Antibody Fv designs against flagellar protein FliT

Target, FliT from a Rhodocyclaceae bacterium: MPGSDLLHRFEDMATVSRRMVEAAQANAWDELLSLNDDLVRQREAIAALPPTGAAQLPIPQQARIGTLIREMQGHDHRIREVVGPMRDSLRDLLARKDRSLDLDRTYGAFRQSR

Starting Fv: VH: QVQLVQSGAEVKKPGSSVKVSCKASGGNFGLYLISWVRQAPGQGLEWMGWIFKIFDVANYAQKFQGRVIITADESSNTAYMELNSLKSEDTAVYYCAKNKSGSGGLLDVLKGFTLGIWGQGTMVTVSS VL: DIVLTQTPLSLPVSLGDQASISCRSSQSLLYSDGNTYLHWYLQKPGQSPKLLIYKVSNRASGVPDRFSGSGSGTDFTLKISRVEAEDLGVYFCSQGTSIFGITFGAGTKLELK

Predicted complex (target, then binder):
Amino acid sequence: MPGSDLLHRFEDMATVSRRMVEAAQANAWDELLSLNDDLVRQREAIAALPPTGAAQLPIPQQARIGTLIREMQGHDHRIREVVGPMRDSLRDLLARKDRSLDLDRTYGAFRQSR
Amino acid sequence: QVQLVQSGAEVKKPGSSVKVSCKASGGNFGLYLISWVRQAPGQGLEWMGWIFKIFDVANYAQKFQGRVIITADESSNTAYMELNSLKSEDTAVYYCAKNKSGSGGLLDVLKGFTLGIWGQGTMVTVSS
Amino acid sequence: DIVLTQTPLSLPVSLGDQASISCRSSQSLLYSDGNTYLHWYLQKPGQSPKLLIYKVSNRASGVPDRFSGSGSGTDFTLKISRVEAEDLGVYFCSQGTSIFGITFGAGTKLELK
């Protein structure tokens, strides 16, 4: 049924989104960026589905999709929180008047590098 | 594969402003470092600035400081470049480009400014 | 204030020729991490620029192995072992050693004789 395919797609997206939070928390930035590309593919797959829409689904499935959407919004917020110290450091660098400064020397070998 | 699709060509009068859009096919657009580069007819490439929305930071080339505003809207996966007080020498094709990811972290994308994926370009013509 | 000087500005060739393009920097592009952030782009007629070579010698995805980059410090070279029709266009070198800017060379037009 088209409705069960739609729910499956949202569950897959939520799984990718949860892994993105975990990658950010572990400073696994290459993995985070790869997962972000995977999320693109999942969104495109939903856009390709017939326009039956979530409103055609049984009420429990509609509620489940809503919960998955709210969860993914929370994941985006968590990722922004994780990068906060990096943002502050970058803003400080850009505010300096000596614009010849080397990024590595300012941030000490990119402490999140692995 | 991430793609960057820009808004259509524009014809503007001197003294006016233009706002060019650059929409990314992708997940969290804020994780992308987006640069803007222009090319006047028959001329070379000129970097204008960049935006890194996850950090809520933009930076501009000195030549354009005070005239250019680069913004992004994560909800629509779109970056914008607005150029004010247009002059005839601002006639150019305007490109957005995504920096190539490096290894080792989000800040590695700021090293070297490798422009890995380019939009199709937006012709802006400034004439009276 | 880094200046990139490309030579030649125009390079007429026949298909199958070897081609060589020079990019010279006004100062060393060696970064403190040991990398050199000198890149090459190809802009085919009517198209956007596309990344060809990054960090001196690394081919971007989908770039044929007839393209090679070399050099260090201030002197860099892009070579095409056998020019094909799809290689015609303008080649730009660039550097981005600082987060405050990107500098491009003036370009080298590869064109048929």

The site is mostly helical. At the start, the heavy chain covers hydrophobic target residues, including Trp29, Leu32, Met86 and Leu90, and forms salt bridges with Arg80, Arg91 and Asp104. The light chain meets the loop around Arg99 and Asp102.

Numbering is sequential along each chain. Binder residues are marked heavy or light, and unmarked residues belong to FliT. All structures and mutation effects here come from computation, not experiment.

1. The design combines heavy G105W and L106W. The glycine only grazes Trp29 and Asp30, while the leucine rests against Trp29 and Met86. The pair is predicted to be harmful, so the starting Fv remains the running best. No reliable pose emerges; two tryptophans may be too bulky for this stretch of CDR-H3.

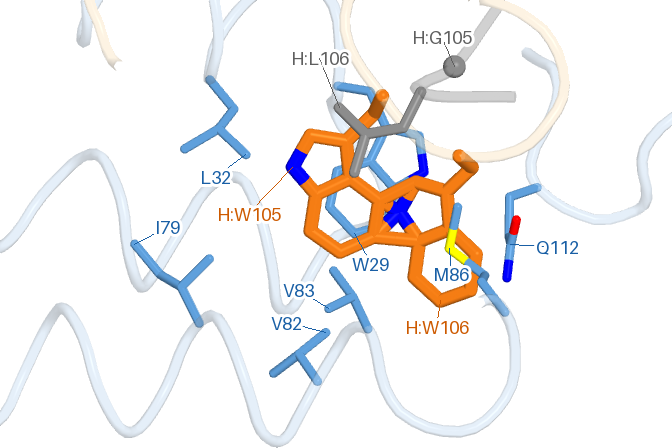
Heavy G105W and L106W overlaid on the earlier pose near Trp29, Val83 and Met86, with old side chains gray, new ones orange and target residues blue. Only one of the repeated predictions is pictured each time, with dashes for its possible hydrogen bonds; the text goes by what most predictions agree on, which may be fewer bonds.

2. Heavy L31F replaces a CDR-H1 leucine lying against Leu32 and Asn36, and heavy S101R replaces a CDR-H3 serine that brushes Leu33. Predicted binding is stronger, and both mutations carry forward. The phenylalanine adds Met20 and Leu33 to the leucine's contacts. The arginine lies along Leu33, hydrogen-bonds to its backbone and forms a salt bridge with Asp37. Fuller hydrophobic packing and charge pairing could both contribute.

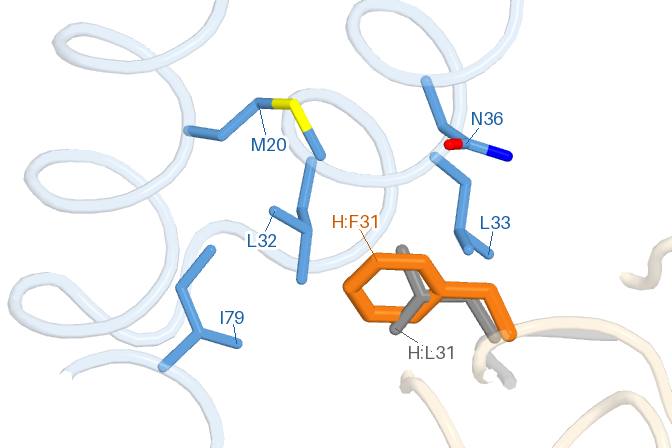
Heavy L31F with target Met20, Leu32, Leu33 and Asn36.

3. Heavy G27A changes a glycine at the edge of Val40, and heavy V57I changes a CDR-H2 valine touching Leu90 and Arg91. This design comes out ahead in the prediction and becomes the running best. The alanine makes only glancing contacts, while the isoleucine also reaches Arg87. The pose shifts, bringing heavy Phe31 onto Trp29, heavy Tyr32 onto Leu33 and the heavy Gly26 backbone to Glu44, although hydrogen bonds to Arg91 and Leu103 are lost. The benefit may lie in this overall reseating.

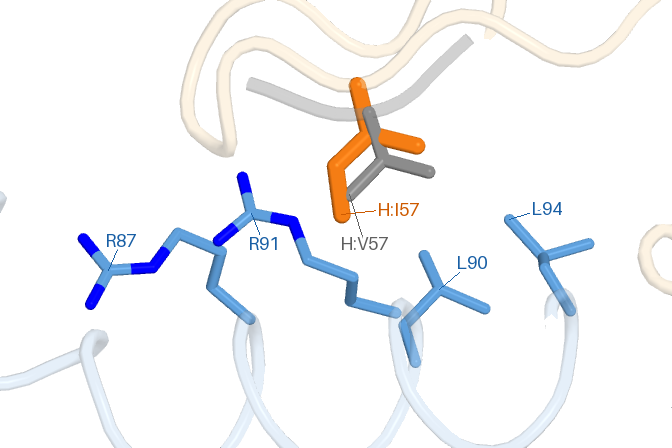
Heavy V57I with target Arg87, Leu90, Arg91 and Leu94.

4. Heavy L106V and L107V alter neighboring CDR-H3 leucines. The first touches Trp29, Met86 and Phe110, the second Tyr107 and Arg111. The change is computed to be unfavorable and is not kept. Heavy Val106 retains only Met86, and heavy Val107 has no stable partner. Valine is probably too short to reach the aromatic side chains here.

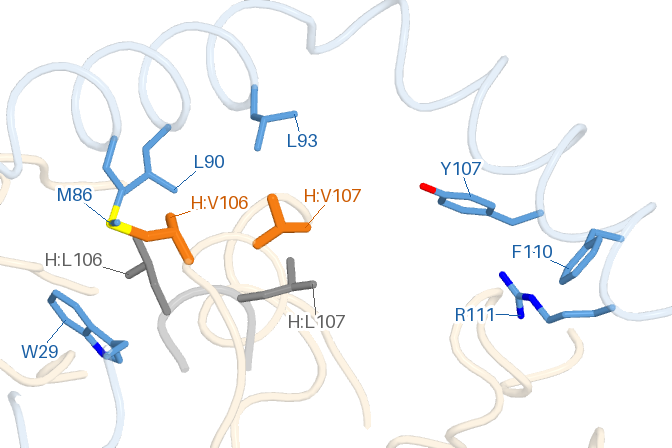
Heavy L106V and L107V with target Trp29, Met86, Tyr107 and Phe110.

5. Heavy L110G is paired with light I99E. The leucine contacts Leu90, Tyr107 and Phe110; the CDR-L3 isoleucine contacts Leu93, Leu94 and Tyr107. Predicted binding is weaker, and the running best stands. The glycine merely skims Leu90 and the glutamate Lys97. Both mutations withdraw nonpolar surface from a hydrophobic patch, which likely explains the cost.

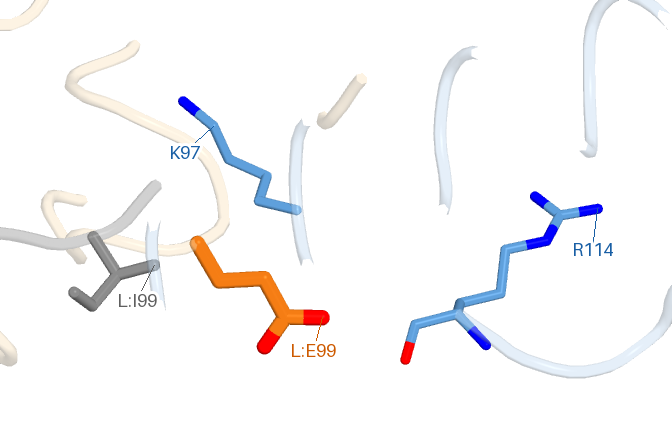
Light I99E with target Lys97 and Arg114, the old binder overlaid on the new pose.

6. The mutations are heavy F31N and G105R. The phenylalanine sits among Met20, Trp29, Leu32, Leu33, Asn36 and Ile79, and the glycine lies just beside Trp29 and Asp30. Together they are predicted to be severely damaging and are dropped. In a shifted pose, the asparagine hardly reaches Leu33 and Asn36, and the arginine lands against Arg111. An emptied hydrophobic pocket and repulsion between positive charges are both plausible causes.

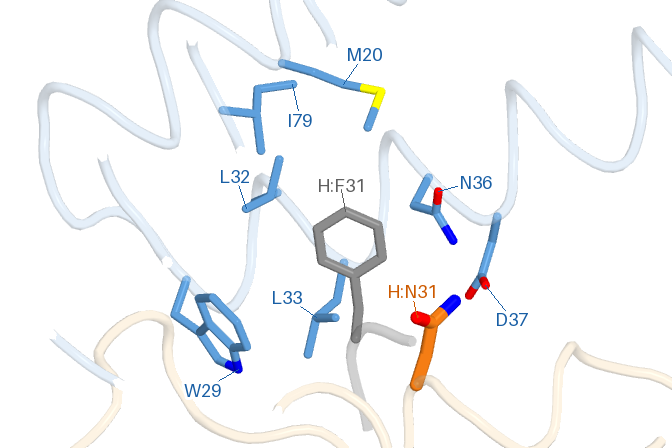
Heavy F31N with target Met20, Trp29, Leu33 and Asn36.

7. Heavy F31W changes the same pocket residue, and heavy F52Y changes a ring resting on Trp29. The design comes out behind the running best in the prediction. The tryptophan keeps Leu32, Leu33, Asn36 and Ile79 but loses Met20 and Trp29, and the tyrosine makes no lasting contact. Aromatic character alone seems insufficient, as the larger, more polar side chains may fit less closely around Trp29.

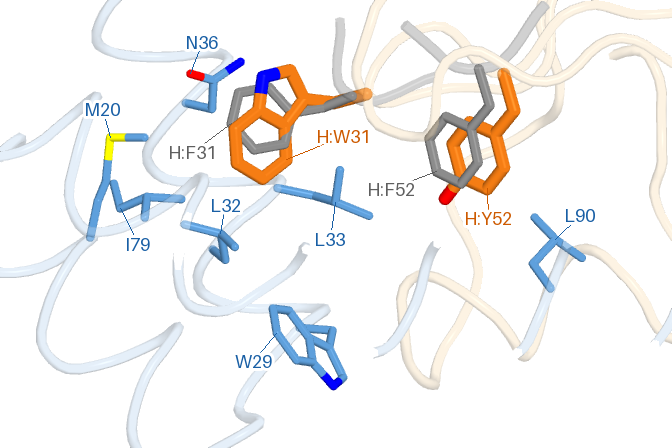
Heavy F31W and F52Y with target Met20, Trp29, Ile79 and Leu90.

8. Heavy F31L, in the pocket, accompanies light S32L and D33G in CDR-L1. The serine hydrogen-bonds to Asp102 and the backbones of Leu101 and Leu103; the aspartate touches Leu103 near the like-charged Asp104. The set is predicted to be harmful and is discarded. Heavy Leu31 holds only Leu33 and Asn36, light Leu32 grazes Asp104, and the glycine has no consistent partner. Lost packing and hydrogen bonds apparently outweigh any relief of charge repulsion.

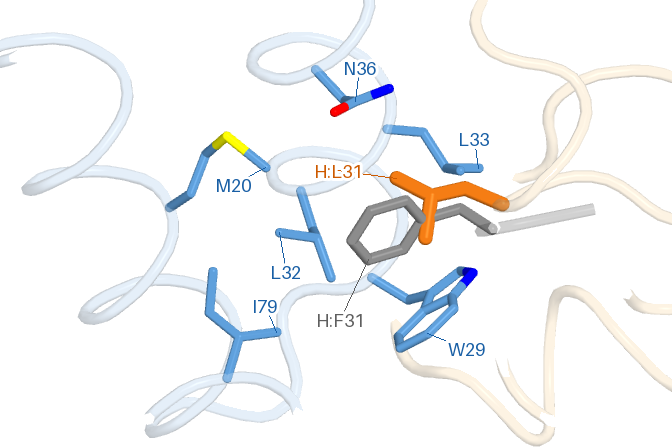
Heavy F31L with target Met20, Trp29, Leu33 and Asn36.

9. Heavy F55Y modifies a CDR-H2 ring set among Val83, Met86, Arg87 and Leu90, while heavy L106A replaces the leucine on Trp29, Met86 and Phe110. Predicted binding is much weaker than for the running best. The tyrosine loses Leu90, and the alanine loses Phe110 while gaining a backbone hydrogen bond to Asn27. A hydroxyl in a nonpolar site and a shortened side chain may both cost something, but these modest contact changes do not fully explain so large a drop.

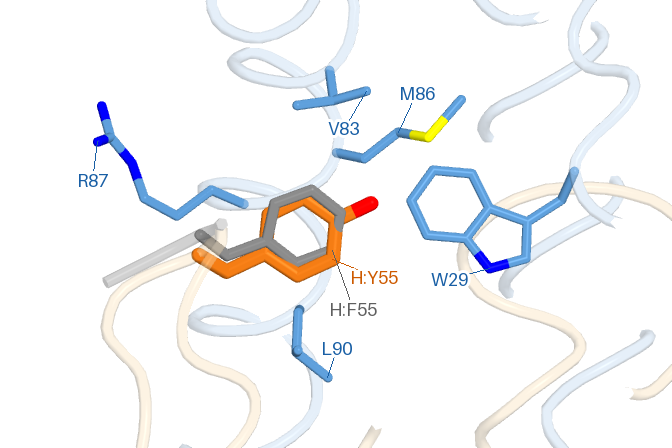
Heavy F55Y with target Val83, Met86, Arg87 and Leu90.

10. Heavy A27G and F31L restore the starting residues beside Val40 and in the Met20 pocket, and light Y31F changes a tyrosine lying on Leu101 and Leu103. The combination is computed to be strongly unfavorable, leaving the running best unchanged. The complex cannot be placed with confidence, so poorer pocket filling is only a guess at the cause.

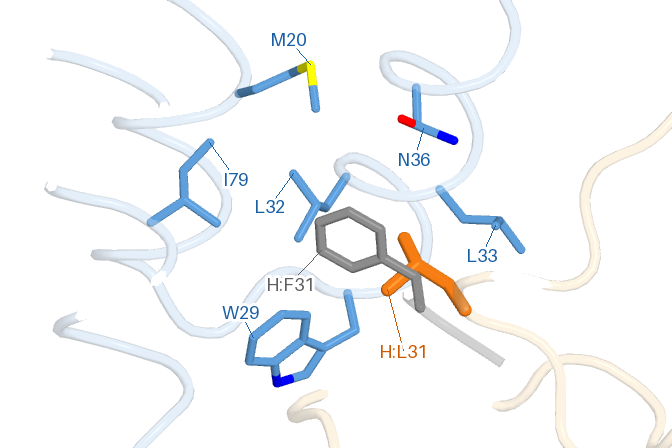
Heavy F31L with target Met20, Trp29, Leu32 and Ile79.

11. Light Y31F and S32D change the tyrosine and serine that engage Leu101 through Leu103. The pair is predicted to be damaging and is not retained. Neither new residue keeps a stable contact. The aspartate may be repelled by Asp102 and Asp104, though its effect cannot be separated from that of the missing tyrosine hydroxyl.

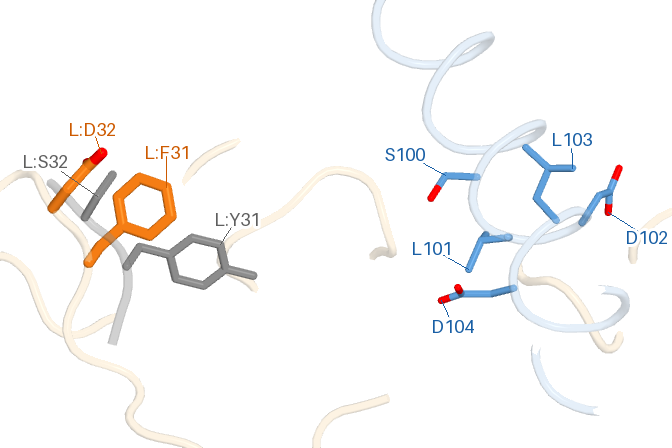
Light Y31F and S32D with target Leu101, Asp102, Leu103 and Asp104.

12. Heavy I54F replaces an isoleucine touching Trp29 and Arg80, and light S32V replaces the serine bonded to the target loop. In the prediction, this design comes out behind the running best. The new phenylalanine meets Val83 instead, the valine rests on Asp104 without the serine's hydrogen bonds, and heavy Phe31 loses Met20 and Ile79. Disturbance at either end of the interface could be responsible.

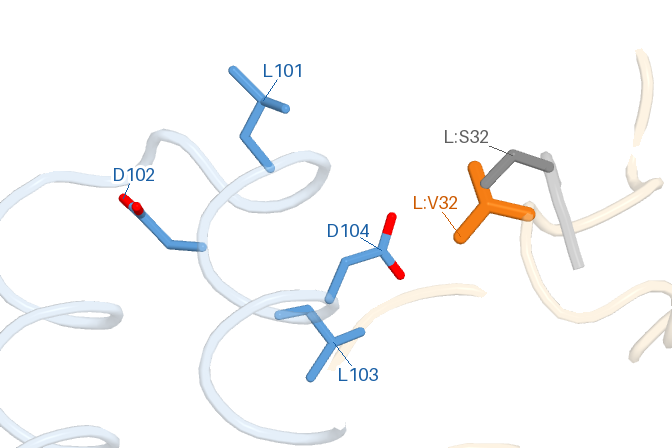
Light S32V with target Leu101, Asp102, Leu103 and Asp104.

13. Heavy F31M, heavy F55D and light F100Q replace three phenylalanines, found respectively in the Met20 pocket, on the helix from Val83 to Leu90, and against Asp98 and Arg99. The set is predicted to be very harmful, and the running best stays. There is no dependable pose to inspect. Removing both heavy-chain rings, and putting a charge on a largely nonpolar surface, is a likely reason.

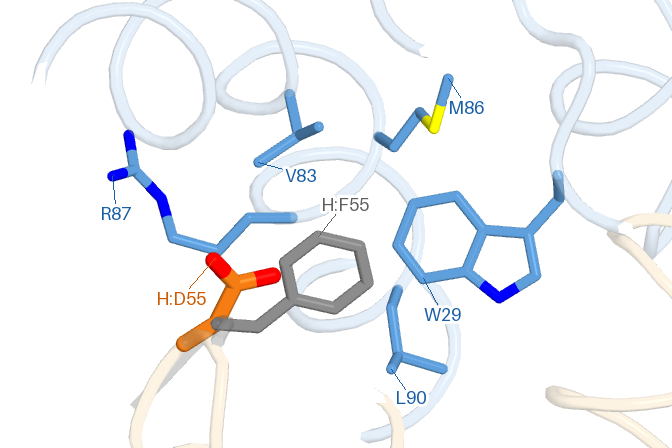
Heavy F55D overlaid on the earlier pose, with target Val83, Met86, Arg87 and Leu90.

14. Heavy G30I and V109F come with light F100N. The glycine has no regular target contact, the valine touches Trp29, and the phenylalanine lies against Asp98 and Arg99. The combination is predicted to be advantageous and becomes the running best. Heavy Phe109 spans Trp29 and Leu33, while heavy Ile30 only brushes Arg80 and light Asn100 skims Arg99 through Leu101. The heavy Asn28 backbone also gains a hydrogen bond to Asn36. Added aromatic packing may help, but no mutation is tested alone.

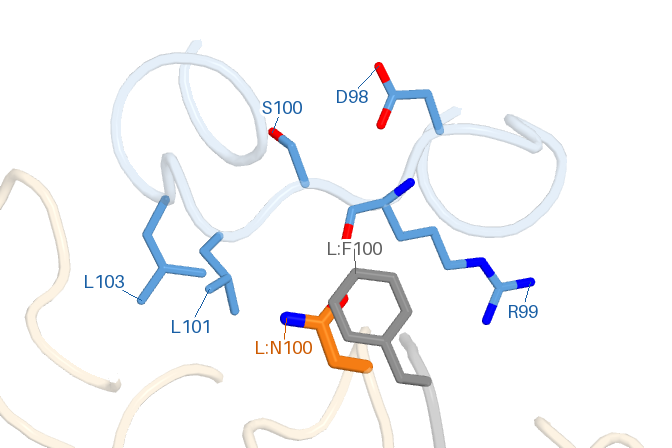
Light F100N with target Asp98, Arg99, Ser100 and Leu101.

Design 14 is the best overall, with predicted binding far stronger than at the start. It carries heavy G27A, G30I, L31F, V57I, S101R and V109F, plus light F100N.

Final Fv: VH: QVQLVQSGAEVKKPGSSVKVSCKASGANFIFYLISWVRQAPGQGLEWMGWIFKIFDIANYAQKFQGRVIITADESSNTAYMELNSLKSEDTAVYYCAKNKRGSGGLLDFLKGFTLGIWGQGTMVTVSS VL: DIVLTQTPLSLPVSLGDQASISCRSSQSLLYSDGNTYLHWYLQKPGQSPKLLIYKVSNRASGVPDRFSGSGSGTDFTLKISRVEAEDLGVYFCSQGTSINGITFGAGTKLELK

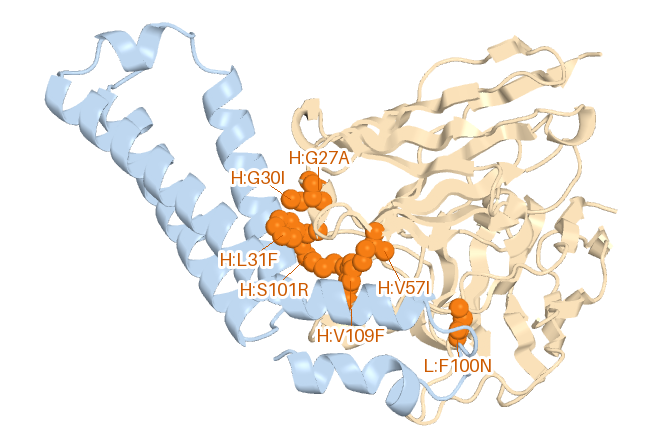
The final complex, with FliT pale blue, the Fv pale orange and side chains that differ from the start as orange spheres.

The predictions favor close hydrophobic packing on the FliT helices: phenylalanines at heavy 31, 52 and 109 around Trp29, and heavy Phe55 and Ile57 along the Leu90 helix. They also favor keeping the leucines at heavy 106, 107 and 110 and the isoleucines at heavy 54 and light 99. At the edges, the preferred design pairs heavy Arg101 with Asp37 and keeps the small, hydrogen-bonding light Ser32 near the target backbone, while light 100 need not be aromatic.

Designs that shorten the hydrophobic side chains, make them polar, enlarge those at heavy 31, 54 or 106 further, or bring like charges together are predicted to bind more weakly. Because the mutations are tested in groups, each single-position preference remains an inference.